# Side-chain swaps in a minibinder against an Rrf2 regulator

The target is an Rrf2 family transcriptional regulator from Acanthopleuribacteraceae.

Target sequence: MLRLPKSVDYGILILLTLYEADQAETLSALQVARACGLPHQQVAKLLKLLQRRDAVESIRGPRGGYRLKADGAVLSLQQIYDMIEGPLALTECMSDEPCHCRVMENCRLQPYMVAVNQTIEHAFSGITLRQISEKKKPLPPFSDQIGMVV

Starting binder: GKHHHKVIVKEDKDGDTIVIIKAFDKETGEYREVTIKLGDDEGSVADVEDTIFDMFEDQEDAERAFELVLEALELIAKGVKEIKINITN

Predicted starting complex, target first:
């Protein structure tokens, strides 16, 4: 089944919440969780991950909290996916993990799956937090923008 | 009701905000206490949040306590010197 991992969905919502907050304002993990309608524990965990990936910052002092870093508005869905899950890999053969498809060491499908994987990455790269927040229409499907095939 | 979690938010003599978190550990029968100083090169509100949610067993108590801490920080900024928060389980 092809679907975004929940962590990626949650990460996008968290980043949108921070993007749409007043730039002078910082938010606690609890405040973000309530604004997103997400469980506090998962939001807190993802905020720390996003901080390690340099997408958000934690401001010190009694009025501190989390804030989106200055270039966060131009973060693409592909960059957010990569921060949370690492590079997109539709099949085990494209991941960093061992592939158990030993019967097909010269897999005839791999070149085609690489092309499909790249098509999805390209589509994600065309969608930014700013576009989503401004309710702009997503980019057209890959086939309309690029005539590339396997 | 006989064991209370406590949070104290106050300004120290140097003007820095201090948050003292006291949680009762039912398994040891002892209170655990953590002090976080909030300043330019010190702890953060995120550290206070993490500590409360780590030390308080009941998530609803942790949420209530932390919301009261946020309100207390606003009051300290307006000149209040100390606020004591009691969470009864």
């Amino acid at each position: 089944m092809l679907r975004l991992p929940k962590s990626v969905d949650y990460g996008i919502l968290i980043l949108l919440t921070l993007y749409e907050a007043d730039q002078a304002e910082t938010l606690s993990a609890l405040q973000v969780a309530r604004a997103c309608g997400l469980p506090h524990q998962q939001v807190a965990k993802l905020l720390k991950l996003l901080q390690r990936r340099d997408a958000v910052e934690s401001i010190r002092g009694p009025r501190g909290g989390y804030r989106l870093k200055a270039d966060g508005a131009v973060l693409s869905l592909q960059q957010i996916y990569d921060m949370i899950e690492g590079p997109l890999a539709l099949t085990e053969c494209m991941s960093d993990e061992p592939c158990h498809c030993r019967v097909m060491e010269n897999c005839r499908l791999q070149p085609y799956m690489v092309a499909v994987n790249q098509t999805i990455e390209h589509a994600f790269s065309g969608i930014t937090l700013r576009q989503i927040s401004e309710k702009k229409k997503p980019l057209p499907p890959f086939s309309d923008q690029i005539g590339m095939v396997v | 009701g006989k064991h209370h979690h406590k949070v104290i938010v106050k300004e120290d003599k140097d003007g820095d905000t201090i948050v003292i978190i006291k949680a009762f550990d039912k398994e040891t029968g002892e209170y655990r206490e953590v002090t976080i100083k909030l300043g330019d090169d010190e702890g953060s509100v995120a550290d206070v949040e993490d500590t409360i949610f780590d030390m308080f067993e009941d998530q609803e108590d942790a949420e209530r306590a932390f919301e009261l801490v946020l309100e207390a920080l606003e009051l300290i900024a307006k000149g209040v010197k100390e606020i004591k928060i009691n969470i009864t389980n």

Nothing here is measured in a lab: the structures are predicted, and each effect is judged from the modelled interface.

## The binder's helices and the loop beside target G61

Step 1 makes the swaps E63D, L73E and A77V in the starting binder, the initial template. The calculation strongly disfavors them. Binder E63 originally lies against target L30 and forms a salt bridge with target R34, while binder L73 and A77 graze target P62 and R63, respectively. The variant cannot be placed reliably. Aspartate's shorter reach or a charge beside the proline may be responsible.

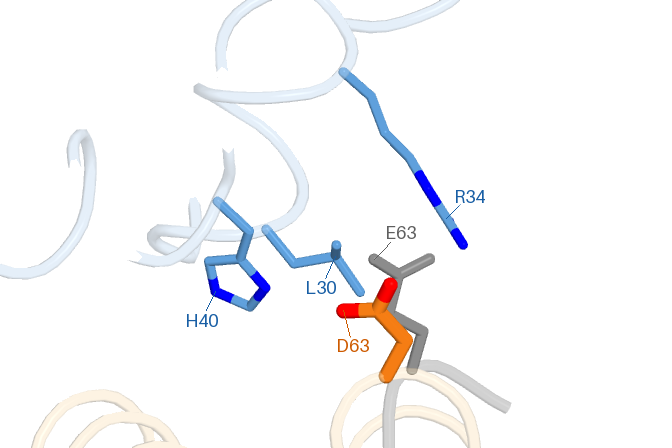
Binder swap E63D near target L30, R34 and H40, with the old side chain gray, the new one orange and target residues blue. Throughout, dashed lines are the polar contacts of just the one model drawn; a bond that most other predictions lack is treated as absent in the text.

Step 2, A46I with F66K, is predicted to diminish binding sharply. In the template, binder A46 sits against target Y66, and binder F66 covers target S28 and L30. No dependable pose emerges after the swaps. Isoleucine may crowd the tyrosine, or lysine may be too polar for the leucine. Neither is kept.

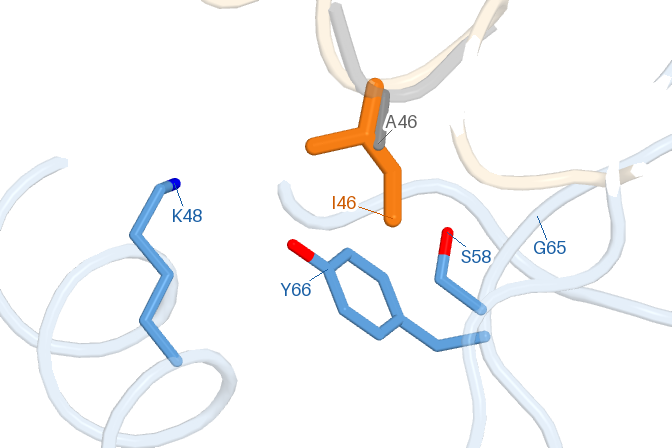
Binder A46I, laid onto the template's pose, beside target K48, S58, G65 and Y66.

Step 3 combines G39N, Q59E and L73F, and is expected to help. Binder F73 rests on target P62, which the leucine only brushed, and binder G43 gains a backbone hydrogen bond with target G61. Binder positions 39 and 59 remain peripheral. Aromatic rings often pair well with proline, making F73 a plausible contributor, though it is not tested alone. All three swaps enter the template.

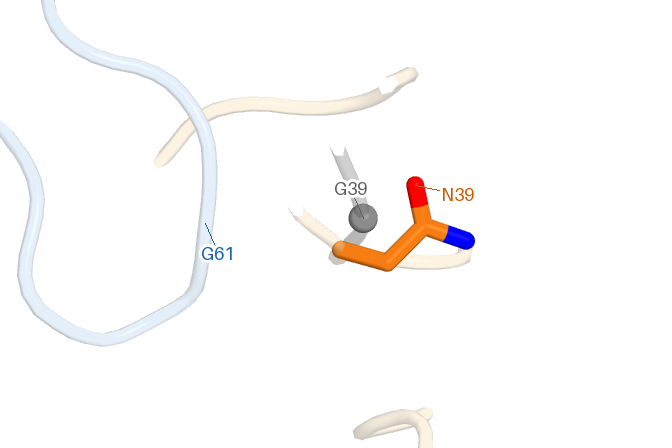
Binder G39N next to target G61.

In step 4, N39T and F73V are disfavored by the calculation. Binder V73 still meets target P62, binder T39 adds a backbone hydrogen bond to target G61, and binder S44 reaches target R60. However, binder T17 and V45 lose their contacts with target P62 and G64, respectively. The fit around this target loop may have shifted for the worse, and the template stays.

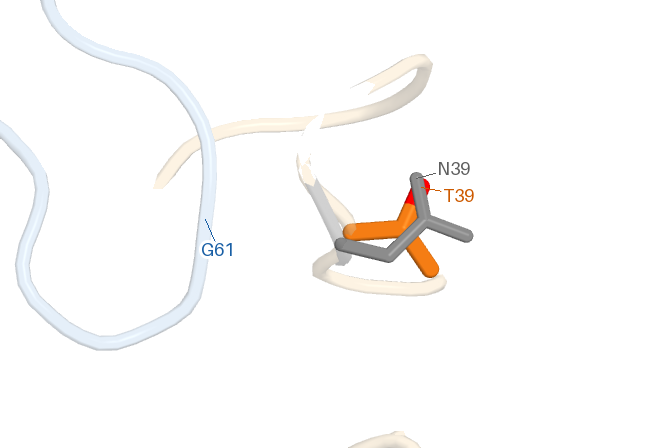
Binder N39T next to target G61.

## The face around target L30, H40 and K48

Step 5 introduces F53L and F66V, which are predicted to boost binding. Binder L53 keeps the contact with target H40 and adds Q41. Binder V66 stays on target L30 and trades S28 for H40. Binder L70 picks up target S28 and binder D50 settles against target K48, although binder E49 loses its packing on target H40 and binder E63 its salt bridge. Smaller hydrophobic groups may let the helices seat better. This becomes the template.

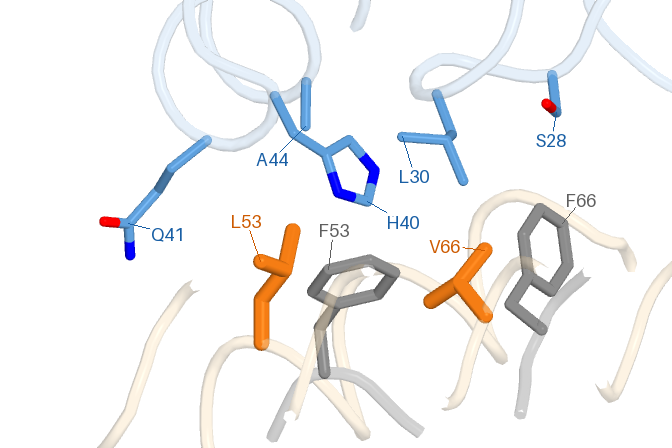
Binder F66V and F53L among target S28, L30, H40, Q41 and A44.

Step 6, D40E with D50F, leaves predicted binding about level. Binder D50's salt bridge with target K48 gives way to a ring lying against target A44 and K48, so nonpolar contact may compensate for the lost charge pair. Either acid at binder position 40 only skims target R60. The template is unchanged.

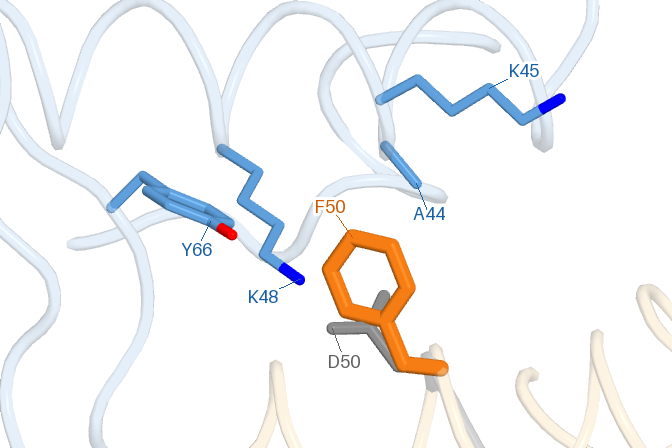
Binder D50F beside target A44, K45, K48 and Y66.

## The binder's strands and the rim

For step 7, H5N, T17V and E27K, the calculation shows no real preference. Binder V17 touches target P62 as the similarly shaped threonine does, and binder positions 5 and 27 have no lasting contact before or after. Binder E63 regains its salt bridge with target R34 without evident benefit. The swaps are dropped.

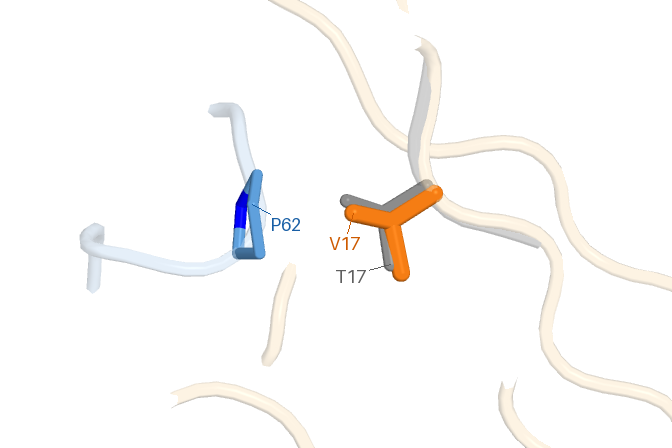
Binder T17V against target P62.

Step 8 pairs I20T with D40E and is expected neither to help nor to hurt. Binder position 20 stays out of the interface, and position 40 again only grazes target R60, which probably explains the indifference. Neither swap is retained.

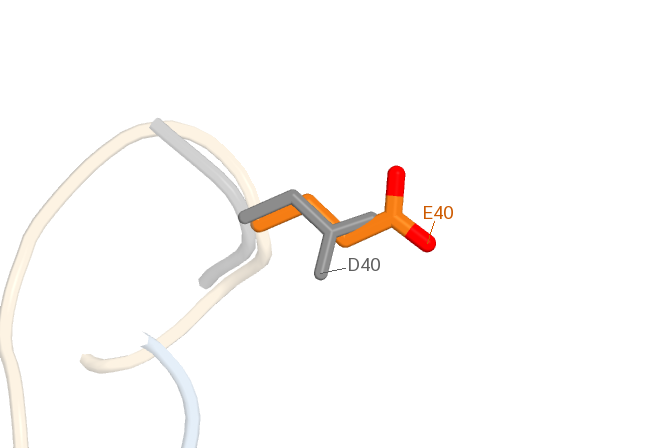
Binder D40E, with no target residue near enough to be drawn.

## The binder's first helix and its neighbors

Step 9 tries L38F, E49Q and L53I, a set expected to hurt badly. In the template, binder E49 hydrogen-bonds to target H40 and to the backbone of target A29 and L30. Binder L38 lies on target G61 and P62, and binder L53 on target H40 and Q41. The variant's placement is uncertain. A carboxylate suits backbone NH groups at the start of a helix, so neutral glutamine may anchor less well, but either hydrophobic swap could also spoil the fit.

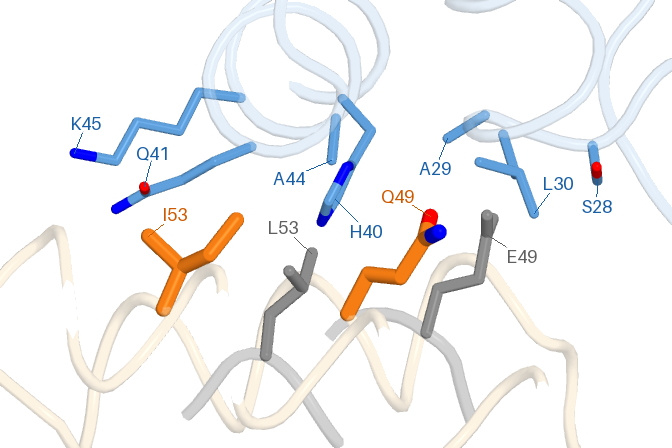
Binder E49Q and L53I with target S28, A29, L30, H40, Q41, A44 and K45.

With L53Y, L70I and F73E in step 10, predicted binding diminishes steeply. The replaced binder residues contact target H40 and Q41, target S28, and target P62, respectively, and no trustworthy pose shows what their successors do. Glutamate at binder position 73 is a suspect shared with step 1, though tyrosine's hydroxyl or isoleucine's branching may contribute.

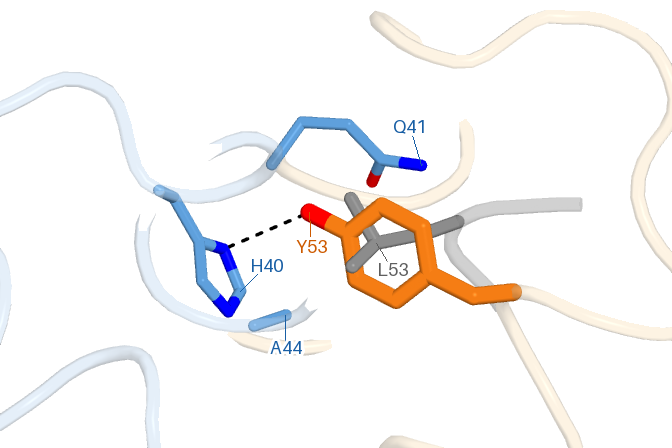
Binder L53Y near target H40, Q41 and A44.

Step 11 makes D50F, L53F and A62Q, and the calculation favors the result. Binder F50 gives up the salt bridge but spreads across target A44, K45 and K48. The restored binder F53 reaches target A44 as well as H40 and Q41, while binder Q62 just brushes target Q41. Binder E49 shifts its packing from target S28 to H40.

Since D50F brought no gain in step 6, the two rings may work together, covering the alanine and the lysines' nonpolar stems. A role for Q62 cannot be excluded. This variant is the new template.

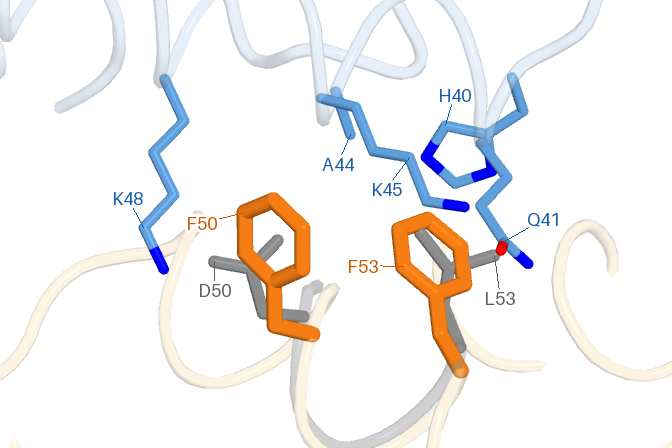
Binder L53F and D50F facing target H40, Q41, A44, K45 and K48.

Step 12, comprising F50Y, V66D and A77F, is heavily disfavored by the calculation. No reliable complex is found. Binder V66 normally touches target L30 and H40, where burying an aspartate would probably be costly. The added hydroxyl at binder position 50 and the extra bulk near target R63 are other possible causes.

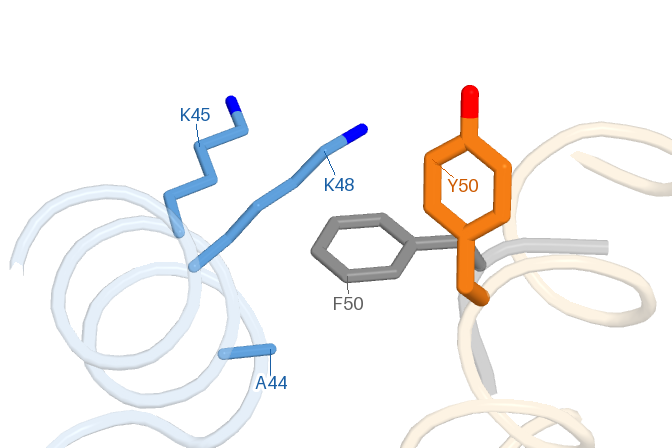
Binder F50Y, overlaid on the template's pose, with target A44, K45 and K48.

Step 13 brings V45S, F50L and E63R, which are predicted to diminish binding greatly. Binder L50 keeps target A44 and K45 but loses K48, and binder F53 leaves target A44. Binder R63 gives up glutamate's contacts with target L30 and H40 and its salt bridge to target R34, which probably now repels it. Binder S45, like the valine, makes only glancing contact. A new salt bridge from binder D47 to target K48 apparently cannot offset these losses.

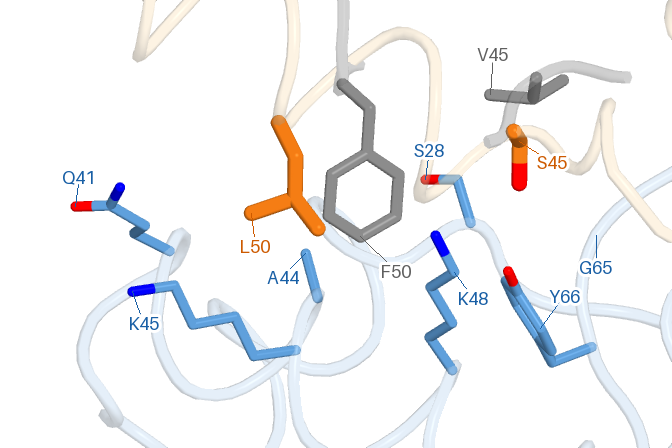
Binder F50L and V45S with target S28, Q41, A44, K45, K48, G65 and Y66.

## The target's R60–G64 loop and A44 patch

In step 14, S44N, F50Q and F73E are expected to hurt severely. Binder S44 lies loosely along target S58 to G61 in the template, while the two rings cover the target's A44 patch and P62. The variant has no convincing pose, plausibly because both aromatic contacts turn polar at once.

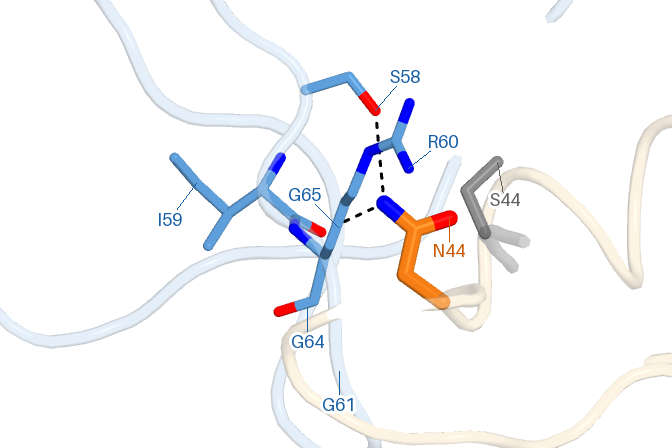
Binder S44N beside target S58, I59, R60, G61, G64 and G65.

Step 15 applies G43I, F50L and L70I, and is strongly disfavored by the calculation. The template's G43 hydrogen-bonds to target G61 through its backbone, and its L70 lightly touches target S28, L30 and Q31. The new contacts cannot be read with confidence. Isoleucine may forbid a loop shape that glycine allows, and leucine may again cover less of the target's A44 patch.

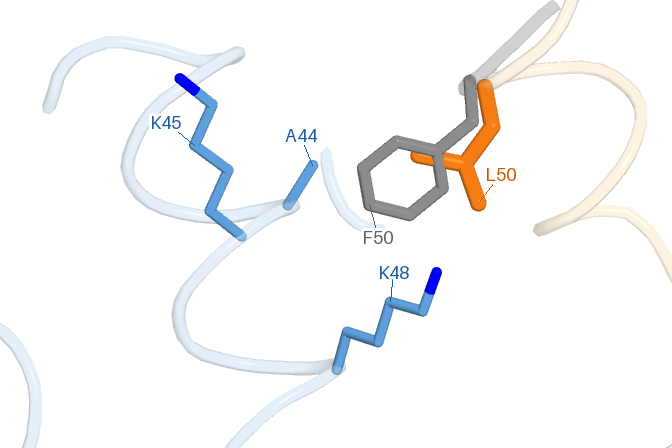
Binder F50L near target A44, K45 and K48.

L38A and S44Y, in step 16, bring a large drop in predicted binding. The model cannot settle on a placement. Alanine removes most of the binder side chain that rests on target G61 and P62, and tyrosine may be too large for serine's spot beside the same loop.

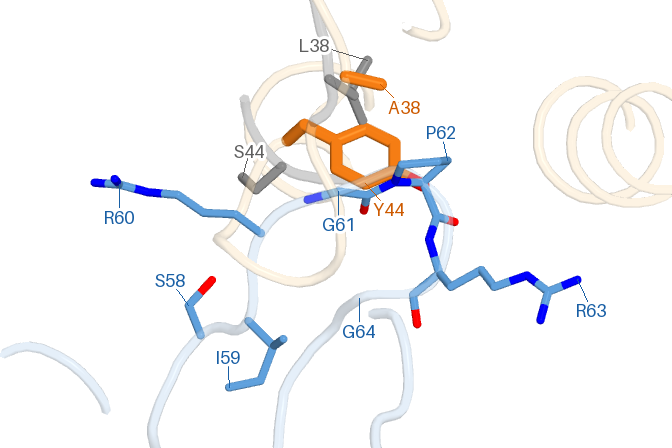
Binder S44Y and L38A, laid onto the template's pose, along target S58 through G64.

Step 17 tests D40F and S44G, which are expected to hurt greatly. Both original binder residues only skim the target around R60, so their contacts do not explain why the pose becomes unreliable. The swaps may disturb the binder loop's own shape.

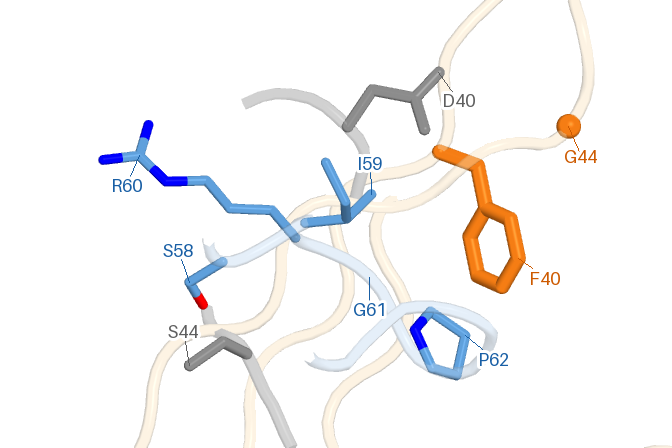
Binder S44G and D40F, overlaid on the template's pose, along target S58 through P62.

Step 18 combines L38Q, F50W and V66R, and is predicted to diminish binding sharply. No credible arrangement results. Polar groups replace the binder's hydrophobic contacts with target P62 and L30, and tryptophan may overfill the space by target A44. Any of these could matter, and the template stays.

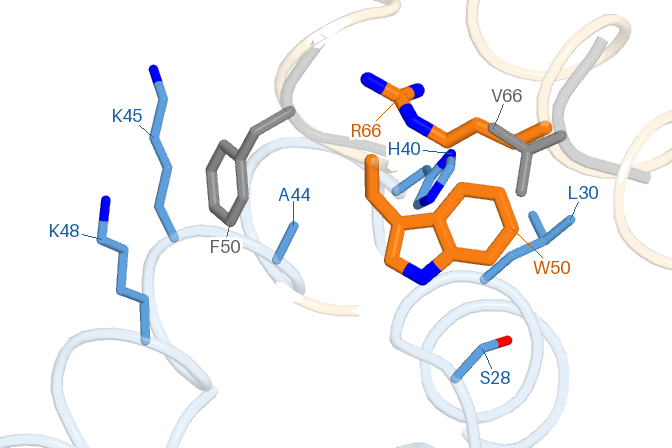
Binder F50W and V66R, laid onto the template's pose, with target S28, L30, H40, A44, K45 and K48.

## The whole interface

The best design is the template from step 11, which carries G39N, D50F, Q59E, A62Q, F66V and L73F. The calculation strongly favors it over the start, and its interface is predicted with confidence.

Final binder: GKHHHKVIVKEDKDGDTIVIIKAFDKETGEYREVTIKLNDDEGSVADVEFTIFDMFEDEEDQERAVELVLEAFELIAKGVKEIKINITN

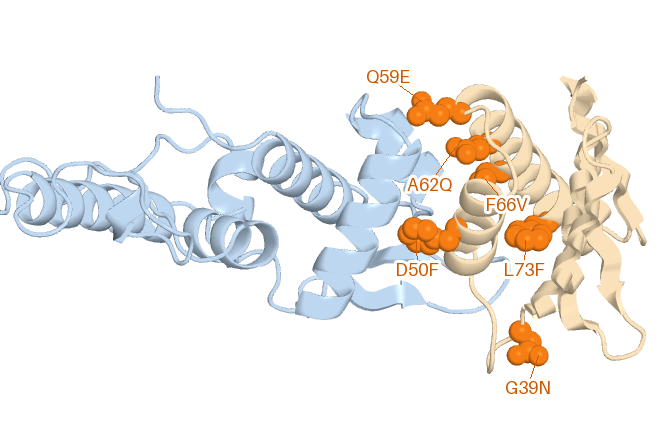
The final complex, with the target pale blue, the binder pale orange and side chains that differ from the start as orange spheres.

On the target's helices, the predictions favor hydrophobic cover combined with acidic anchors. Binder F50 and F53 span target H40, Q41, A44, K45 and K48. A compact valine at binder position 66 meets target L30 and H40, and the small binder A46 fits against target Y66. Binder E49 hydrogen-bonds to target H40 and the A29–L30 backbone, while binder E63 and E67 pair with target R34.

At the target's loop, the favored design surrounds P62 with binder T17, L38 and an aromatic F73, and holds target G61 through the backbones of binder N39 and G43.

The predictions argue against charges at binder positions 66 and 73, and against replacing binder L38, G43, S44, E49 or E63. No alternative tried at binder position 50 improves on the design with both F50 and F53. Every swap is made alongside others, so these preferences for single positions remain inferences.